# Editing a nanobody against an NlpC/P60 domain

An arginine sits on a strand of this target, offering a long, positively charged side chain to lean against and backbone atoms to hydrogen-bond with. The target is an NlpC/P60 domain-containing protein from Flavobacteriaceae, possibly just one domain of it, and the binder is a 115-residue nanobody. Every structure and binding change described here is a computational prediction, not an experimental observation.

Target sequence: MHPSERAITSSTDNPVMLRVSENAKEFVGTKYKYGGTTKKGMDCSGLIYTAFTAEDIPFPRTSRDMSHLGYRLNLKEVNVGDLLFFETDKKKRVINHVGLVVDRDPNQIYFIHSTTSRGVIISSLEENYWRENFVMARRVE

Starting nanobody: QVQLQESGGGLVQAGGSLRLSCAASGSPVSGYTTTWYRQAPGKQREWVATMLPDGKTFYASSVEGRFTLSRDNAKNTVYLQMNSLKPEDTAVYYCNLFDLEGEYWGQGTQVTVSS

Backbone model:
Amino acid sequence: MHPSERAITSSTDNPVMLRVSENAKEFVGTKYKYGGTTKKGMDCSGLIYTAFTAEDIPFPRTSRDMSHLGYRLNLKEVNVGDLLFFETDKKKRVINHVGLVVDRDPNQIYFIHSTTSRGVIISSLEENYWRENFVMARRVE
Amino acid sequence: QVQLQESGGGLVQAGGSLRLSCAASGSPVSGYTTTWYRQAPGKQREWVATMLPDGKTFYASSVEGRFTLSRDNAKNTVYLQMNSLKPEDTAVYYCNLFDLEGEYWGQGTQVTVSS
């Protein structure tokens, strides 16, 4: 297989990313806590960090550092285990939020993330708020 | 303003089935993310399943394949069909609805699965 073709696998072809997705979903309903990485509270990058490190994958702690990993994807290429990055404060113009893709349909990408108002939830990228603040998707391998 | 009423809990033998209902009033249930949680005595509240407004569903690994969410917009109700019940499914089940503006909880319905 050509290396560029190998990188496009789904969750069924990448069991590690499936387990990372399942690790993150166990935290649905966890409240937001800056710096947190446990069921007592998690911030956005804390959720992602915890999901990957549970599979013994070393991972940076901040969303900004995570945004430099791997390679950028077009949205059509996104699949389970990929990261979505957001800028939710337009005045600062810095990546300050990250989510982990847990599923997709042809027209919908679903991601899990820890939000300040609702804690850990699953959202669709077609929700206006998240679509408008979306910056890029990356595959971290 | 949004009020939730859970129902359908009860005592059932292992291997049996129950259907829980979360009936909403005050606003259409289809505008909210609906989540079921459960809590057994002395344990942390545990996520069970989520339905997004567009109808997409997600399940905790412990219940996937056994539990199914559905929604009846005419009755303004979300259902949790629980099949192949196990003693470890024994808990109080809570319905939660949220959107950008608010979050609402039911009071819970007891499910007891005997061995």
């Amino acid at each position: 297989m050509h290396p560029s073709e190998r990188a496009i696998t789904s969750s069924t072809d990448n069991p590690v990313m499936l387990r990372v997705s399942e690790n993150a979903k166990e935290f649905v309903g966890t409240k937001y806590k800056y710096g947190g990485t446990t069921k007592k509270g998690m911030d956005c990058s804390g959720l992602i960090y915890t999901a990957f490190t549970a599979e013994d994958i070393p991972f940076p702690r901040t969303s900004r550092d995570m945004s430099h990993l791997g390679y950028r994807l077009n949205l059509k290429e996104v699949n389970v285990g990929d990261l979505l990055f957001f800028e939710t404060d337009k005045k600062k113009r810095v990546i300050n939020h990250v989510g982990l893709v847990v599923d997709r349909d042809p027209n919908q990408i679903y991601f899990i993330h820890s939000t300040t108002s609702r804690g850990v939830i699953i959202s669709s990228l077609e929700e206006n708020y998240w679509r408008e603040n979306f910056v890029m998707a990356r595959r971290v391998e | 303003q949004v009020q939730l009423q859970e129902s359908g809990g009860g005592l059932v033998q292992a291997g049996g089935s129950l259907r829980l209902s979360c009936a909403a009033s005050g606003s259409p249930v289809s505008g909210y993310t609906t989540t079921w949680y459960r809590q057994a005595p002395g344990k942390q509240r545990e996520w069970v399943a989520t339905m997004l407004p567009d109808g997409k569903t997600f399940y905790a690994s412990s219940v996937e394949g056994r539990f199914t969410l559905s929604r009846d917009n005419a009755k303004n109700t979300v259902y949790l069909q629980m099949n192949s019940l196990k003693p470890e499914d024994t808990a109080v089940y809570y319905c939660n609805l949220f959107d950008l503006e608010g979050e609402y909880w039911g009071q819970g319905t007891q499910v007891t699965v005997s061995s």

Numbering runs sequentially along each chain, without an antibody numbering scheme.

That arginine is R118, and the nanobody's CDR3 gathers around it. Binder F98 touches both R118 and target I121, binder E103 rests against R118, and binder D99 and G102 make backbone hydrogen bonds to it. In CDR2, L52, D54, K56 and F58 cover the strands around target Y110 and I122. Framework residues Y37 and W47 meet target K25, V28 and G29.

Each step applies one or more replacements to the current lead, the best design so far.

## Step 1: F58L

F58L scores far below the starting design. The binder's phenylalanine lies against target V102, D103, Y110 and I122, whereas leucine reaches only I122, and binder L52 loses its own contact with I122. Leucine is hydrophobic too, but it probably lacks the breadth to span this patch.

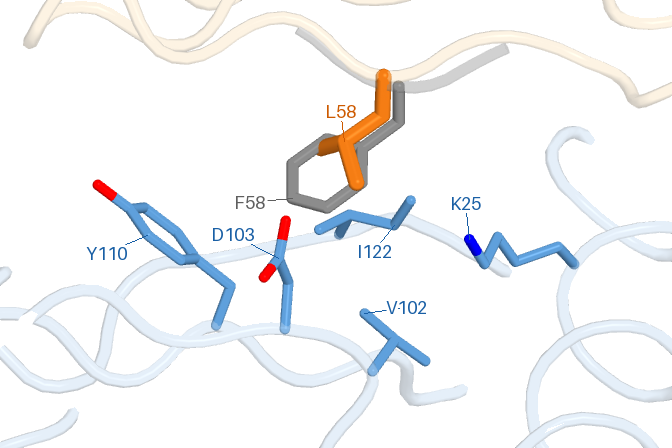
F58L near target K25, V102, D103, Y110 and I122, with the old side chain in gray, the new one in orange and target residues in blue. Only one of the repeated predictions is pictured each time, with dashes for its possible hydrogen bonds; the description keeps to bonds found in a majority of the models.

## Step 2: F58I + G102W

Predicted affinity is much lower with F58I + G102W. Isoleucine, like leucine, keeps only target I122. Binder W102 retains the backbone hydrogen bond to R118, binder E101 adds another, and L52 picks up target S123. The missing ring at 58 is the likely problem, though the replacements cannot be separated.

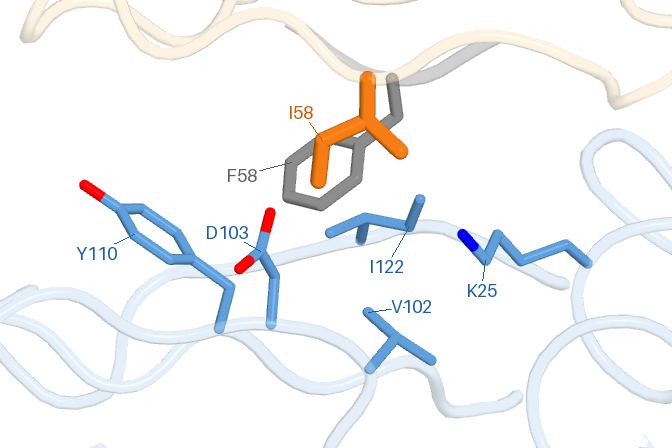
F58I beside target V102, D103, Y110 and I122.

## Step 3: F98H

F98H outperforms the starting design in silico and becomes the current lead. Histidine touches target R118 and I121 just as phenylalanine does, so the contacts do not explain the gain. A smaller, more polar ring may suit a spot shared between a charged residue and a hydrophobic one.

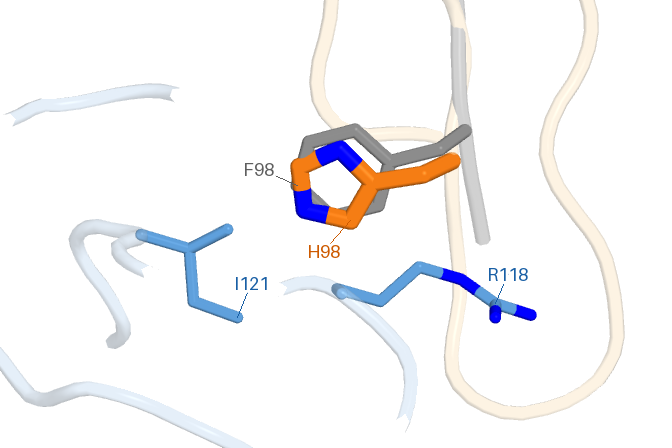
F98H next to target R118 and I121.

## Step 4: L52I

L52I is computed to be strongly unfavorable. Leucine touches target Y110 and I122, but isoleucine keeps only Y110, and binder F58 slips off target V102. The two side chains are isomers, which points to shape: branching close to the backbone may disturb how CDR2 settles onto the strands.

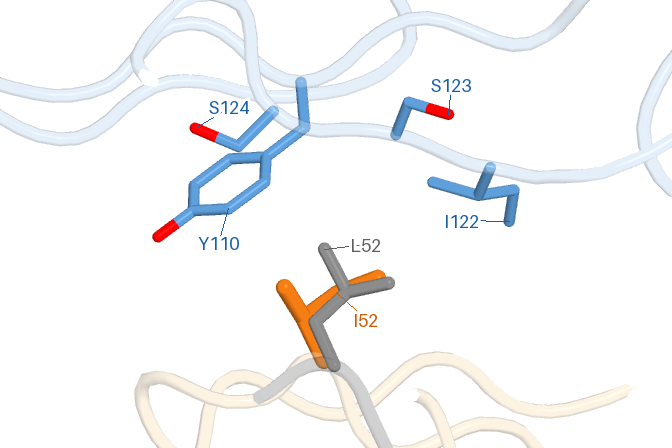
L52I among target Y110, I122, S123 and S124.

## Step 5: H98Y

With H98Y, the design scores below the current lead. Tyrosine still contacts target R118 and I121, so no lost partner accounts for the drop. Histidine's compact ring may simply fit better than a larger one.

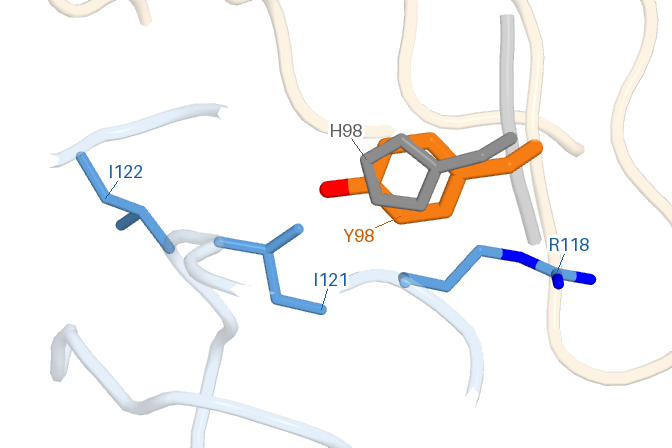
H98Y near target R118, I121 and I122.

## Step 6: L52Y + D99W

L52Y + D99W underperforms badly in silico. The binder can no longer be placed reliably, so there are no new contacts to compare with L52's packing or D99's backbone hydrogen bond. Both replacements add bulk, and either could be responsible.

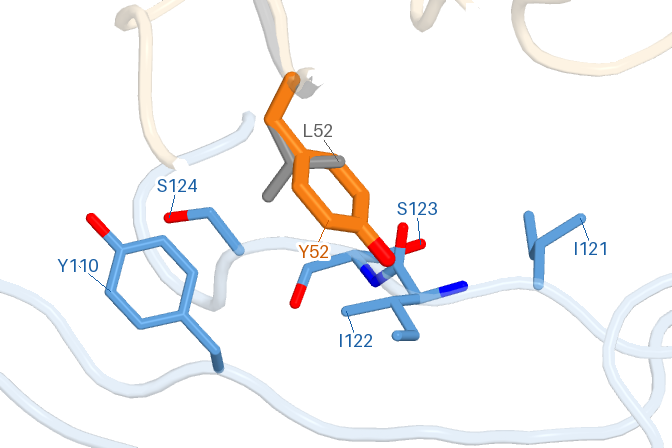
L52Y laid onto the earlier design's pose, near target Y110, I121 and I122.

## Step 7: E103S

E103S leaves predicted affinity about the same, and the lead keeps its glutamate. Serine rests against target R118 as glutamate does. Despite the neighboring positive charge, an acidic side chain seems to add little at this binder position.

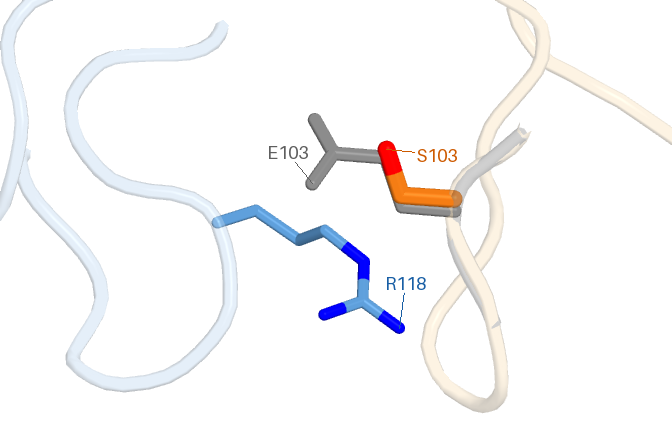
E103S beside target R118.

## Step 8: K56L + D99Y

The pair K56L + D99Y scores far below the current lead. Binder K56 normally lies against target Y110 and D103 and forms salt bridges with target D103 and D105, while binder D99 hydrogen-bonds to R118 through the backbone. The variant has no dependable predicted placement. Leucine cannot make those salt bridges, a plausible cause, but D99Y may contribute too.

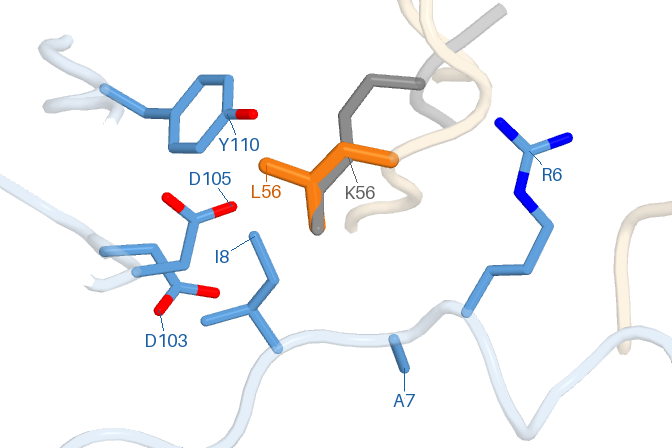
K56L with target D103, D105 and Y110.

## Step 9: D54Y

D54Y is computed to be roughly neutral and is not carried forward. The binder's aspartate hydrogen-bonds to target Y110, whereas tyrosine only grazes target Q108. That hydrogen bond appears to be dispensable.

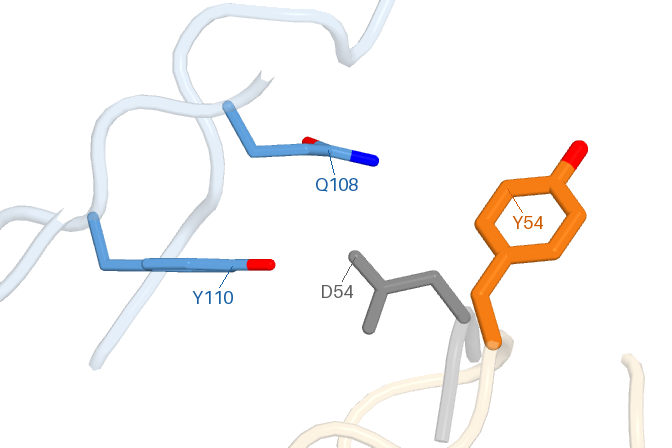
D54Y near target Q108 and Y110.

## Step 10: L52V + E103W

Predicted affinity is lower for L52V + E103W. Valine holds target Y110 but loses I122, and tryptophan takes over glutamate's contact with R118. Binder D54 now also leans on Y110, and binder L100 gains a backbone hydrogen bond to R118. The drop is milder than with L52I, though whether tryptophan cushions it is unknown.

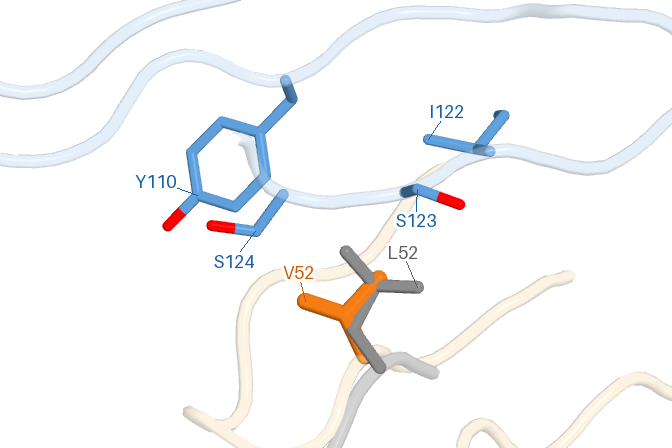
L52V among target Y110, I122, S123 and S124.

## Step 11: L52Y + D54F

Combining L52Y + D54F is computed to be very unfavorable. In place of L52's packing and D54's hydrogen bond to target Y110, the prediction offers no trustworthy arrangement. Since position 54 tolerates an aromatic ring in step 9, suspicion falls mainly on tyrosine at 52.

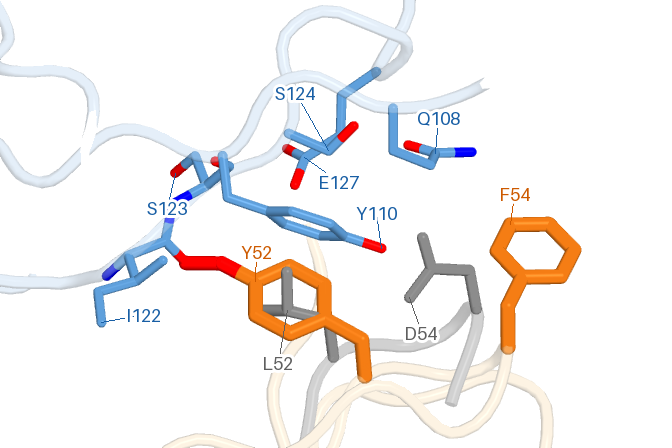
L52Y + D54F near target Q108, Y110, I122 and E127.

## Step 12: L52A + D99W

L52A + D99W scores well below the current lead, a large loss. Alanine gives up target I122 and scarcely reaches Y110, and binder F58 again loses target V102. W99 preserves the backbone hydrogen bond to R118. An underfilled position 52 is a reasonable reading, although tryptophan may carry its own cost.

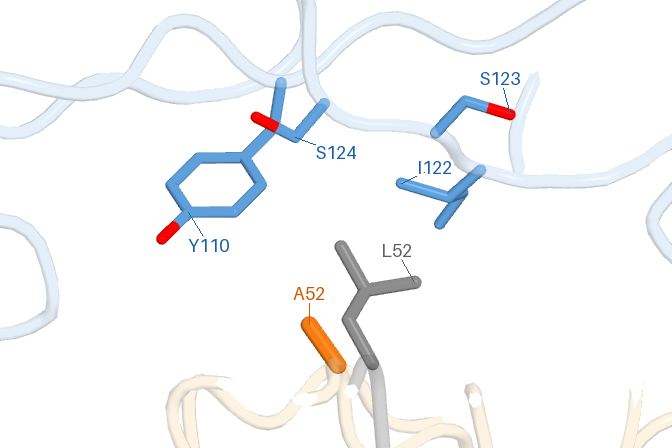
L52A among target Y110, I122, S123 and S124.

## Step 13: L52R

L52R underperforms the current lead by a wide margin in silico. Leucine's contacts with target Y110 and I122 give way to an uncertain binding geometry. A long, charged side chain is probably hard to accommodate on this largely hydrophobic spot.

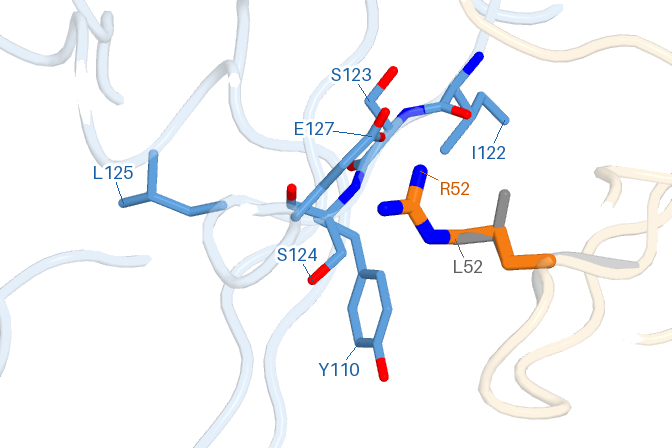
L52R laid onto the earlier design's pose, near target Y110, I122 and E127.

## Step 14: H98M

H98M lowers predicted affinity. Methionine keeps target R118 and I121, but its surroundings shift. Binder L100 leaves target Y129 and gains a backbone hydrogen bond to R118, while binder G102 and E103 lose their contacts with that arginine. Binder E64 also comes close to the like-charged target E22. A flexible chain may support CDR3 less well than histidine's ring.

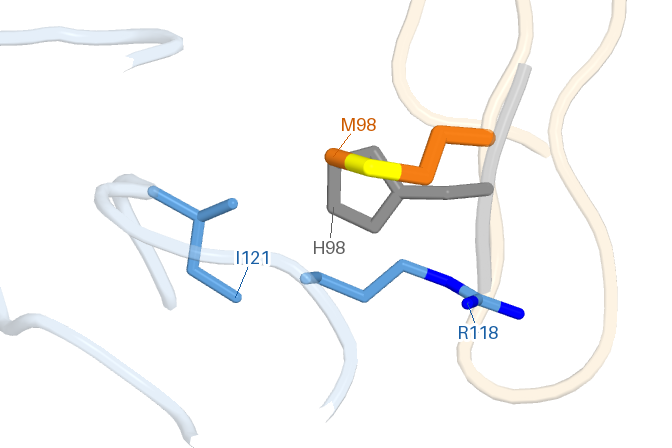
H98M next to target R118 and I121.

## Step 15: D99Q + G102D

D99Q + G102D scores above the current lead and replaces it, with H98 retained. Both original binder residues make backbone hydrogen bonds to target R118, yet Q99 has no consistent target contact and D102 only brushes the arginine. These contacts do not explain the gain. Moving a negative charge along CDR3 may help the loop's shape or electrostatics, but neither replacement can be credited alone.

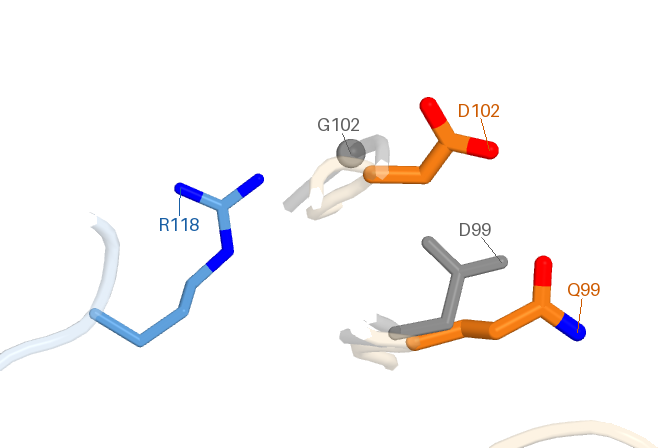
D99Q + G102D beside target R118.

## Step 16: F58Q

Predicted affinity is far lower with F58Q. The nanobody adopts a different pose, in which glutamine touches target E127 instead of V102, D103, Y110 and I122. As with leucine and isoleucine, removing the aromatic ring seems to deprive CDR2 of an anchor.

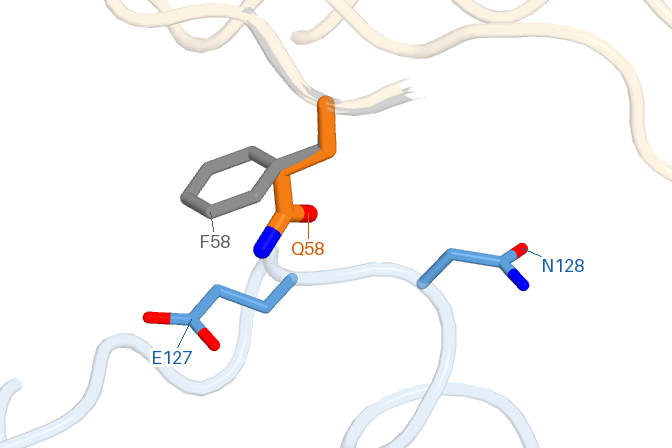
F58Q with the old binder laid onto the new pose, near target E127 and N128.

## The resulting design

The best design overall comes from step 15 and carries F98H + D99Q + G102D. It scores far above the starting nanobody, with a confidently predicted interface.

Final nanobody: QVQLQESGGGLVQAGGSLRLSCAASGSPVSGYTTTWYRQAPGKQREWVATMLPDGKTFYASSVEGRFTLSRDNAKNTVYLQMNSLKPEDTAVYYCNLHQLEDEYWGQGTQVTVSS

Most CDR2 contacts persist, although L52 now touches only target Y110, so reaching I122 cannot be the whole reason leucine is preferred. In CDR3, H98 and E103 rest against R118, E101 supplies the backbone hydrogen bond, and L100 contacts target Y129. Framework S61 hydrogen-bonds to target E26.

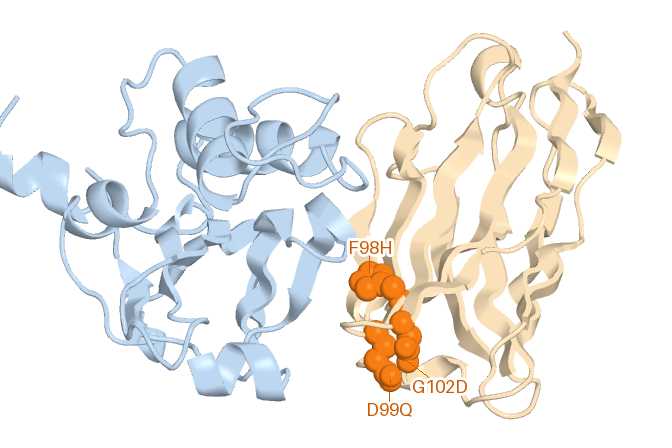
The whole final complex, with the target in pale blue, the binder in pale orange and side chains that differ from the start as orange spheres.

## What this target wants from a binder

The predictions favor an interface anchored by CDR2: phenylalanine at binder 58, spread across target V102, D103, Y110 and I122, and leucine at 52 against Y110. Aliphatic or polar replacements at 58 are best avoided, as are smaller, beta-branched, bulky or charged ones at 52. Lysine at 56 looks worth keeping for target D103 and D105, though it is never replaced alone.

Around target R118, the predictions favor histidine at binder 98 over phenylalanine, tyrosine or methionine, along with glutamine at 99 and aspartate at 102 as a pair. Large aromatics at 99 appear only in poorly scoring combinations, so their own effect is unresolved. Binder positions 54 and 103 look more permissive, accepting tyrosine and serine respectively with little computed change.